# Fitting a nanobody to FliW

This site poses a problem of mixed chemistry. Leucine, isoleucine and valine side chains lie among aspartates, histidines and an arginine, so a binder must cover oily surface while accommodating the polar groups beside it. The target is the flagellar assembly protein FliW from an unclassified Curtobacterium, and the binder is a nanobody.

Target sequence: MTTTALTFPTPIAGLSPLRDYTLAPVPDTDGVYALQSVDRPEIRFHILNAATHIPAYQPLPNTDDLDVFVIVTAQRGHDRLHVNLLAPIVVNRTAGTAEQVILPDPDRYPLDVPLTDLIAA

Starting nanobody: QVQLVESGGGLVQAGDSLRLSCAASGRTLSGLLMGWFRQAPGKERERVASIVLFLGFTDYADSVKGRFTISRDNAKRTLYLQMNTLKPEDTAVYYCAAFESRENQYWGQGTQVTVSS

The two are predicted to dock like this:
Amino acid sequence: MTTTALTFPTPIAGLSPLRDYTLAPVPDTDGVYALQSVDRPEIRFHILNAATHIPAYQPLPNTDDLDVFVIVTAQRGHDRLHVNLLAPIVVNRTAGTAEQVILPDPDRYPLDVPLTDLIAA
Amino acid sequence: QVQLVESGGGLVQAGDSLRLSCAASGRTLSGLLMGWFRQAPGKERERVASIVLFLGFTDYADSVKGRFTISRDNAKRTLYLQMNTLKPEDTAVYYCAAFESRENQYWGQGTQVTVSS
């Protein structure tokens, strides 16, 4: 995957009114990307391609033409990295658009899962 | 492919220190995570320490926190485990592992660590 321009028609939760982002691959990784705001470049975070890293994570129907990503978070007061399985980012590469989808089942799709537990369980 | 080779194991006394090394060879690893795992006889393999490569965040099993330190030297393609204040319950075969993804992983052959009381 190469660097891609993305538009969020609905801003990511907590990041209103930011809608325009770049999605760039992280060097020397597979399926790890930096998502960075065009208008406020200090807003930058990492996301993981779910098909690459968590292939059993299929929370949405009918995603054949879509890429599903999960946000990597560093929590205050914790040394461990986590991922957000509750609110994935869904990318339509053909349209150049993305949206954050908040899933209905936080017990099944936790907000806050240690990355190591997902990858090296 | 990627090959991992552990070294630095041995027989030591309780309270001693050891440093394990894990040398990577072959193609450049597109790695998300590396870690040290251990397996004592009759027990399941457990995660000891891990490091997320692109951000450097570490994670430790509760039983080794404050005694063990994971680190890496990218120039030498080597992962380390510094083991201080060793206890007999640390006796195990220690394995180095690298994860490009959950389903694409590489493991070393293991190195024995034996801690006598």

Every structure and binding outcome here is computed rather than measured. Residues are numbered sequentially along each chain, not by an antibody scheme. All mutations are in the binder, and each round is compared with the parent, the best design up to that point.

## CDR1 and CDR2 against the target

Q: In round 1, would L33D be expected to raise or lower binding relative to the parent?

A: Lower it, most likely by a lot. The binder's Leu33, in CDR1, rests on the target's helical Ile119, and with aspartate no reliable complex is predicted. A carboxylate probably pays heavily for shedding water against a hydrocarbon neighbor.

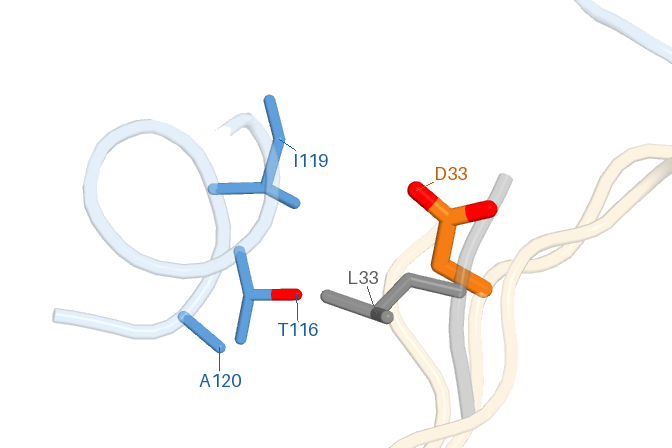
L33D laid onto the parent's pose near target Thr116, Ile119 and Ala120, with the old side chain gray, the new one orange and target residues blue. The close-ups each come from a single predicted structure, whose polar contacts are dashed; the text follows the consensus of the predictions, so the two can differ.

Q: Up, down or flat: how does F57I affect predicted binding in round 2?

A: Sharply down. The binder's Phe57, in CDR2, lies against target Ala74, Asp79 and Leu81, while the isoleucine variant finds no convincing placement. Both residues are hydrophobic, which suggests that the ring's size or flat shape matters.

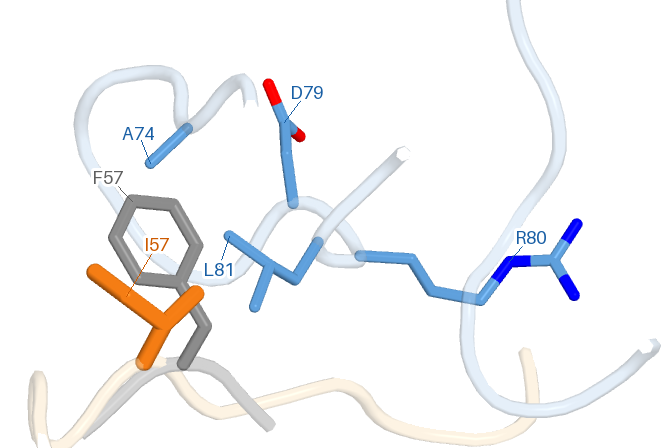
F57I beside target Ala74, Asp79, Arg80 and Leu81.

Q: Does S30R, in round 3, hurt predicted binding?

A: No, it helps greatly, and this variant becomes the parent. Ser30 in CDR1 meets only target Thr29. Arginine extends along target Asp28, Thr29 and Asp30, hydrogen bonding to the Thr29 backbone and forming a salt bridge with Asp30, although binder Glu103 leaves target Pro55. Its reach may count for as much as its charge on this acidic loop.

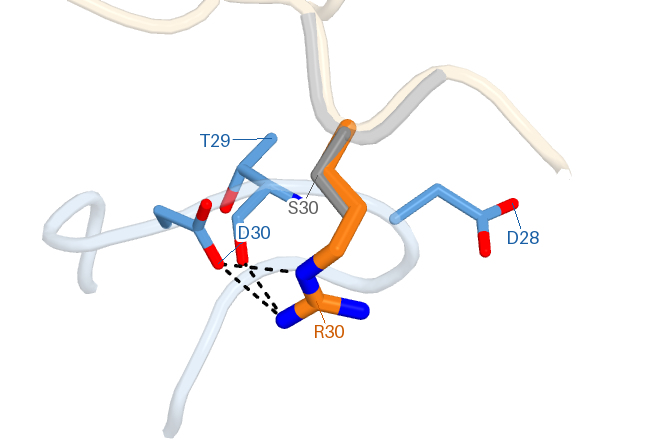
S30R beside target Asp28, Thr29 and Asp30.

Q: How does predicted binding shift, if at all, with F57T in round 4?

A: It shifts downward. Threonine keeps the contact with target Leu81 but gives up Ala74 and Asp79. The binder's framework Arg47 also loses its salt bridge to target Asp117 and its hydrogen bond to the Ala120 backbone. The small side chain seems unable to span the patch the ring covers.

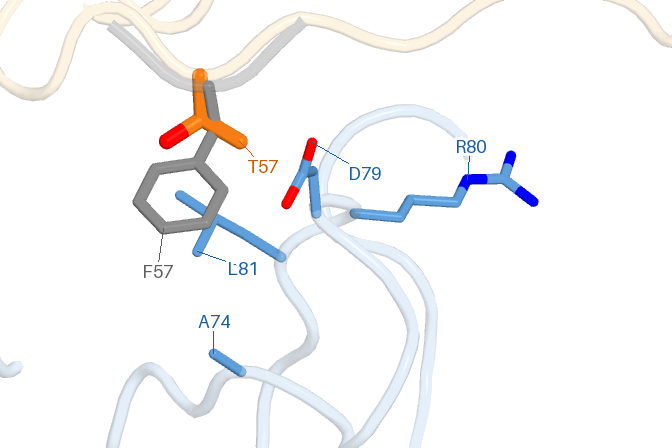
F57T beside target Ala74, Asp79, Arg80 and Leu81.

## Around the target's Asp30 and Ile119

Q: Would E100R, in round 5, be expected to strengthen or weaken binding?

A: Neither; it would likely leave binding unchanged, so the parent stays. Glu100 in CDR3 sits near the like charge of target Asp30. Arginine forms a salt bridge there, plus a backbone hydrogen bond to target His53, and binder Leu32 and Phe54 gain hydrophobic contacts. However, binder Arg30 loses its own bridge to Asp30 and its packing against Thr29, so gains and losses may cancel.

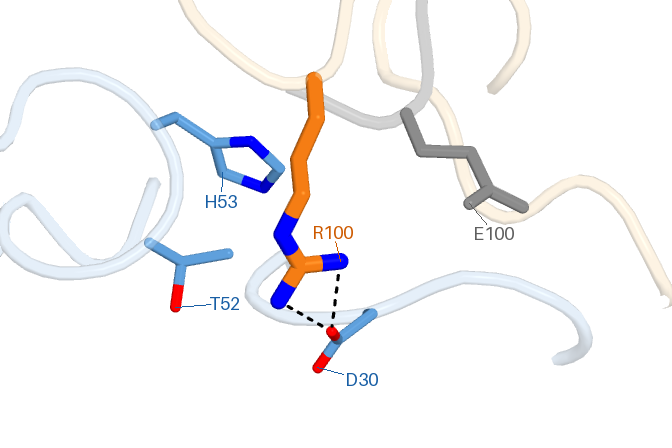
E100R beside target Asp30, Thr52 and His53.

Q: In round 6, is predicted binding up, down or flat with L33I?

A: Flat, and the parent keeps leucine. Isoleucine preserves the contacts with target Thr116 and Ile119 and adds Ala120, while binder Arg47 gains a hydrogen bond to the Thr116 backbone. This helical surface appears to accept either aliphatic shape.

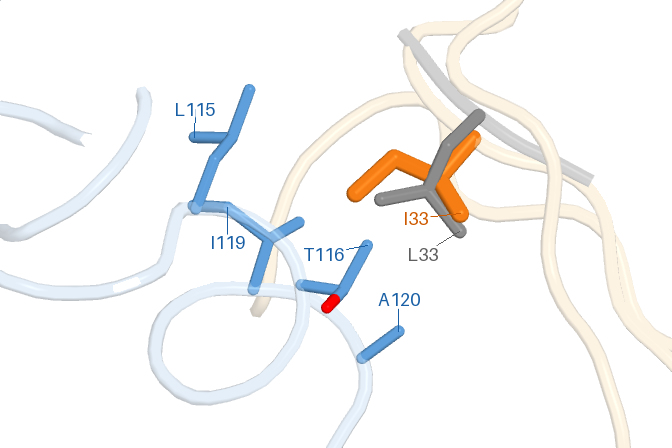
L33I beside target Leu115, Thr116, Ile119 and Ala120.

Q: Is R30S/T58D, in round 7, predicted to hurt binding?

A: Yes, badly. Serine shrinks the binder's hold on the acidic loop back to target Thr29 alone, and binder Arg47 loses its links to target Thr116, Asp117 and Ala120. Position 58 in CDR2 only grazes target Asp79 with either residue. Undoing round 3 could explain the drop by itself, so the effect of Asp58 remains unknown.

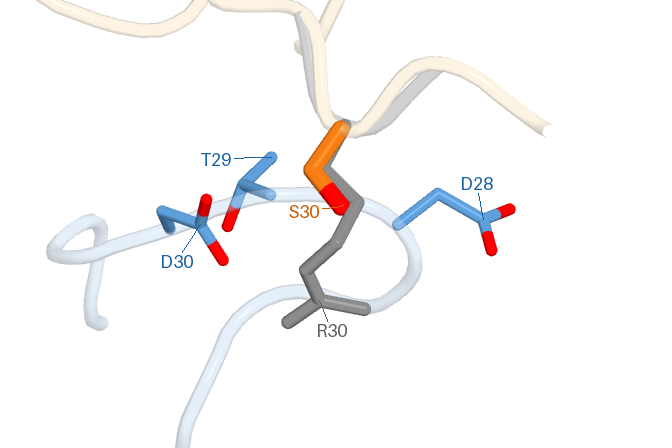
R30S beside target Asp28, Thr29 and Asp30.

## Across the middle of the interface

Q: Which way, if any, does L32E/F57L move predicted binding in round 8?

A: Far downward, with no dependable complex. In the parent, binder Leu32 in CDR1 touches target His53 and Ile119, and Phe57 covers Ala74, Asp79 and Leu81. Putting a charge in the first spot or removing the ring from the second could each be responsible.

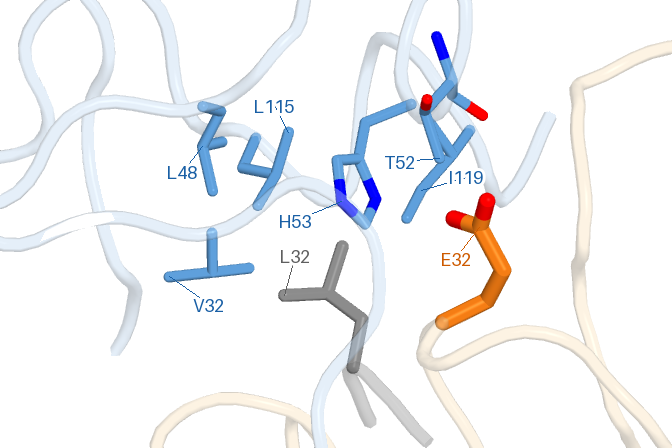
L32E among target Val32, Leu48, His53, Leu115 and Ile119.

Q: In round 9, would F57L alone be expected to raise or lower binding?

A: Lower it, most likely steeply. Like threonine, leucine reaches only target Leu81, and binder Arg47 again loses its bonds to target Asp117 and Ala120. Every non-aromatic replacement tried points to a need for the ring's breadth, though the contacts do not explain why threonine suffers less. Since F57L is this costly alone, round 8 says little about Glu32.

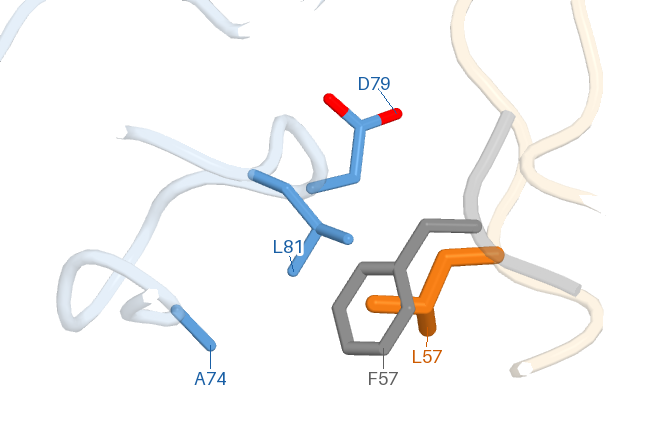
F57L beside target Ala74, Asp79 and Leu81.

Q: Up, down or flat: what is predicted for binding with S50Q/V52E in round 10?

A: Down by a wide margin, and no credible arrangement emerges. Both positions are in CDR2, where Ser50 brushes target Thr116 and Val52 nestles against target Leu81 and Leu115. A carboxylate between two leucines is a plausible cause, but the larger glutamine may also crowd the site, and the two are not tested separately.

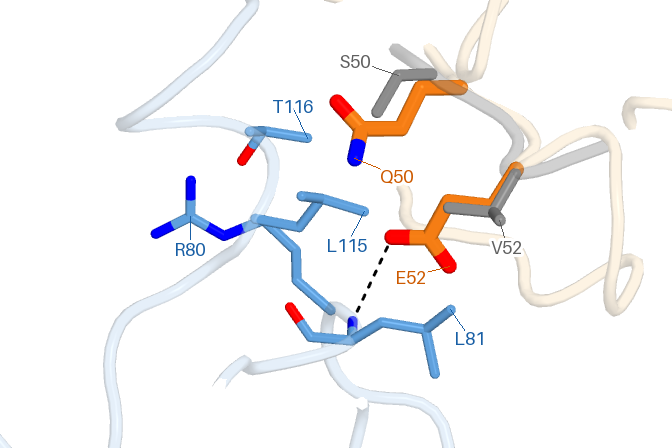
S50Q/V52E near target Arg80, Leu81, Leu115 and Thr116.

Q: Does G31S/L33N harm modelled binding in round 11?

A: Yes, severely, leaving the binder without a trustworthy position. Its Gly31 only skims target Asp28 and Thr29, whereas Leu33 presses on Thr116 and Ile119. Together with L33D, this suggests that position 33 dislikes polar side chains even when uncharged, though Ser31 may share the blame.

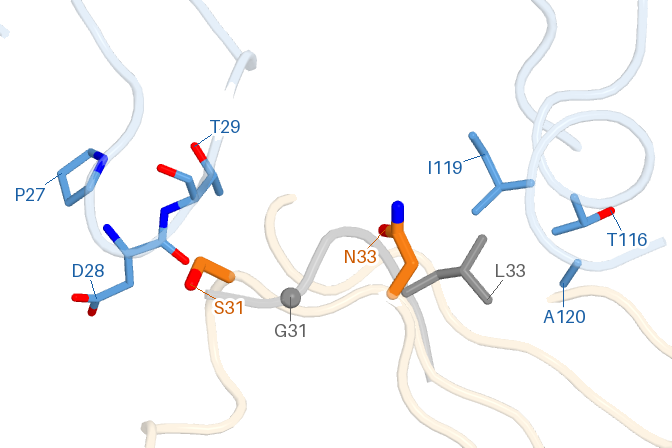
G31S/L33N laid onto the parent's pose, near target Asp28, Thr29, Thr116 and Ile119.

Q: How does predicted binding respond to R30S/S101Y in round 12?

A: It shifts far downward, and the complex cannot be modelled with confidence. The variant gives up the arginine that lies along target Asp28, Thr29 and Asp30. It also puts a bulky ring in CDR3, where Ser101 lightly touches target Thr52, His53 and Ile119. Returning to Ser30 is already known to be costly, so Tyr101 cannot be judged alone.

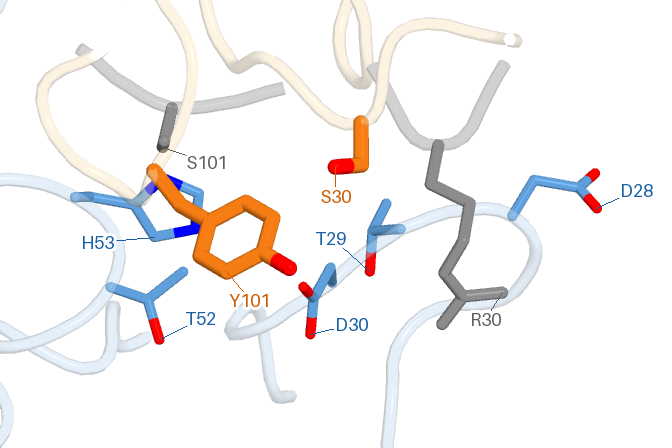
R30S/S101Y near target Asp28, Thr29, Asp30, Thr52 and His53.

Q: Would L32F/D59Y, in round 13, be expected to improve or reduce binding?

A: Reduce it, most likely a great deal, and no reliable fit is found. Phenylalanine may be too large where binder Leu32 meets target His53 and Ile119. Tyrosine removes the carboxylate of Asp59 in CDR2, which forms a salt bridge with target Arg80 and a hydrogen bond with Thr116. Either change could account for the result.

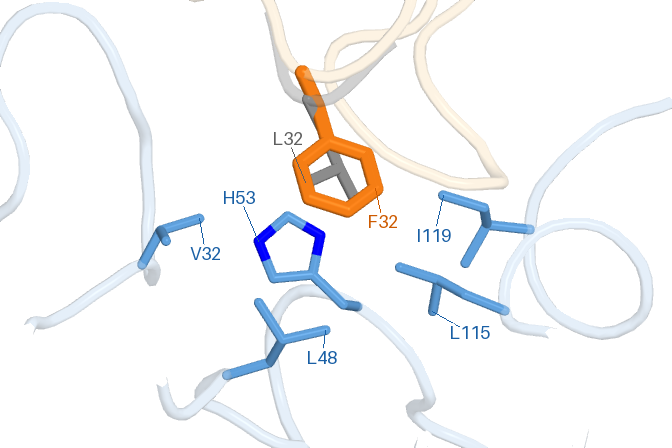
L32F among target Val32, Leu48, His53, Leu115 and Ile119.

## The CDR1 and CDR3 rim

Q: In round 14, does L29S/L33I send predicted binding up, down or nowhere?

A: Up, and both mutations pass into the new parent. Leu29 in CDR1 hardly reaches target Asp28, whereas serine hydrogen bonds to target Asp30. Binder Ile33 touches target Leu115, Thr116, Ile119 and Ala120, and binder Leu32 gains Leu48 and Leu115, while Arg30 lets go of Asp28 and Thr29. L33I alone is neutral, so the gain probably comes from Ser29 or from the pairing.

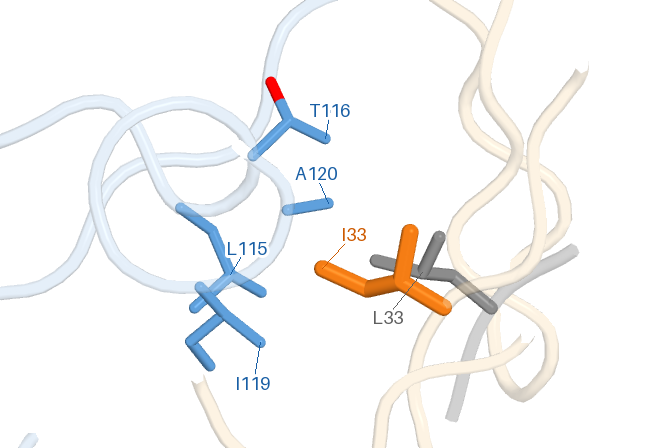
L33I beside target Leu115, Thr116, Ile119 and Ala120.

Q: Is N104T, in round 15, expected to hurt binding?

A: No, predicted binding is essentially unchanged, and the parent keeps asparagine. Neither residue at this CDR3 position makes a lasting contact with the target, which fits the lack of effect.

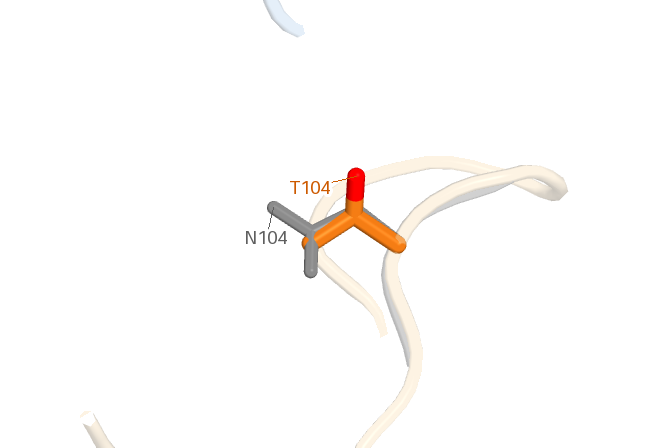
N104T, with no target residue close enough to be drawn.

Q: How does predicted binding shift, if at all, with G31L in round 16?

A: It shifts upward, making this variant the parent. Neither glycine nor leucine has a steady target contact here, so the effect looks indirect. Binder Ser29 gains a backbone-to-backbone hydrogen bond with target Asp30, Arg30 packs against that aspartate, and Glu100 no longer sits near its charge. Binder Phe54 also reaches target Val72. Replacing flexible glycine may settle CDR1 into a more suitable shape.

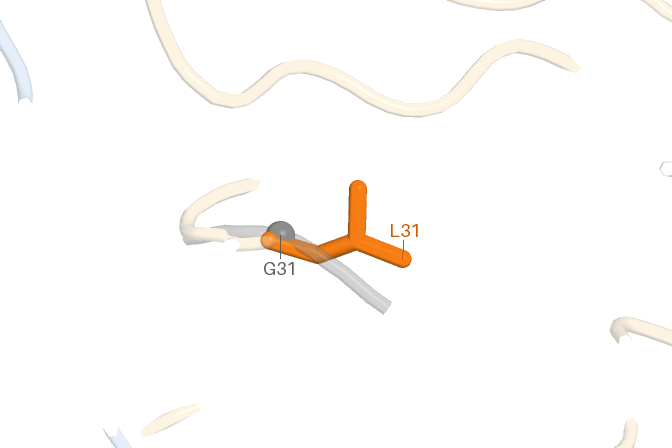
G31L, with no target residue near enough to be drawn.

Q: In round 17, would E100V be expected to raise or lower binding?

A: Neither; it would likely stay about the same, and the mutation is not kept. Binder residue 100 hydrogen bonds to target His53 through its backbone, which valine does as well as glutamate. Binder Glu103 loses its contact with target Pro55 at no evident cost.

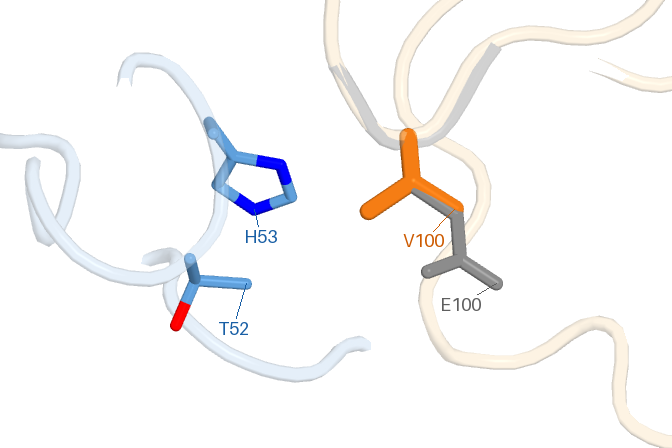
E100V beside target Thr52 and His53.

Q: Up, down or flat: how does R30L affect predicted binding in round 18?

A: Flat, so arginine stays. In this parent, binder Arg30 simply packs against target Asp30 with no salt bridge, and leucine does likewise. With Ser29 supplying hydrogen bonds, side-chain bulk seems to suffice at position 30.

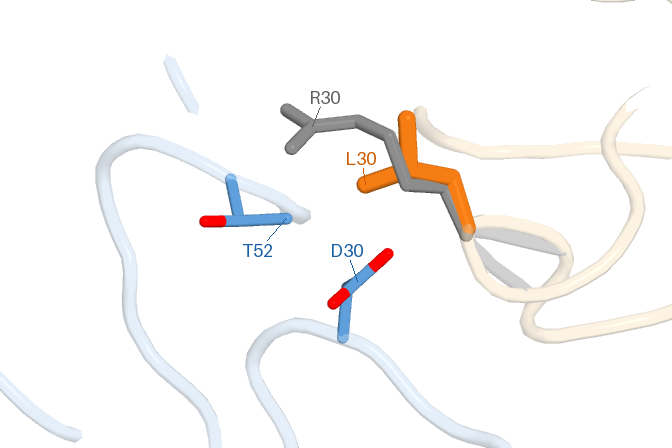
R30L beside target Asp30 and Thr52.

## The resulting complex

The best design is the round 16 variant, carrying L29S/S30R/G31L/L33I, all in CDR1. It is predicted to bind far better than the starting nanobody, and its interface is modelled with confidence.

Its sequence: QVQLVESGGGLVQAGDSLRLSCAASGRTSRLLIMGWFRQAPGKERERVASIVLFLGFTDYADSVKGRFTISRDNAKRTLYLQMNTLKPEDTAVYYCAAFESRENQYWGQGTQVTVSS

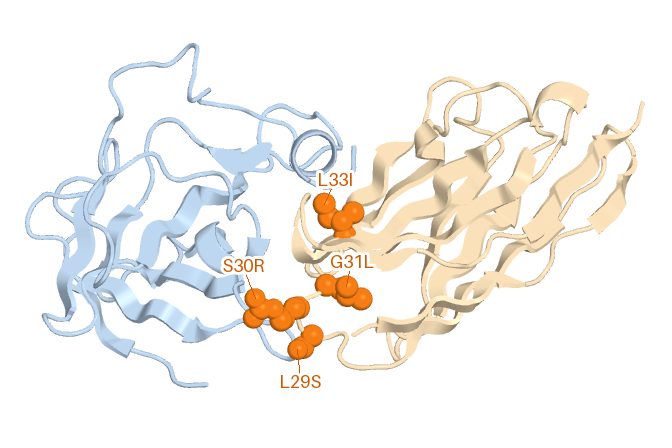
The whole final complex, with the target pale blue, the binder pale orange and the side chains that differ from the start as orange spheres.

## What FliW wants from a binder

The predictions favor a hydrophobic center. Binder position 57 does best with phenylalanine spanning target Ala74, Asp79 and Leu81, and position 33 takes leucine or isoleucine against the helix bearing Ile119. Binder Leu32, Val52, Phe54, Leu55 and Phe99 complete the oily contact, while Asp59 and Arg47 pair with target Arg80 and Asp117. None of these is mutated alone, so their importance is inferred mainly from the modelled contacts.

At the target's Asp30 loop, the predictions favor a hydrogen-bonding serine at binder position 29, kept together with Ile33, and leucine over glycine at 31. Position 30 prefers a substantial side chain, with arginine and leucine comparable once those neighbors are in place. Positions 100 and 104 tolerate the replacements tried.

The predictions weigh against non-aromatic residues at 57, serine at 30, and aspartate or probably other polar residues at 33. Charges at 32 or 52, a ring at 32 and loss of Asp59 also warrant caution, though that evidence comes only from paired mutations.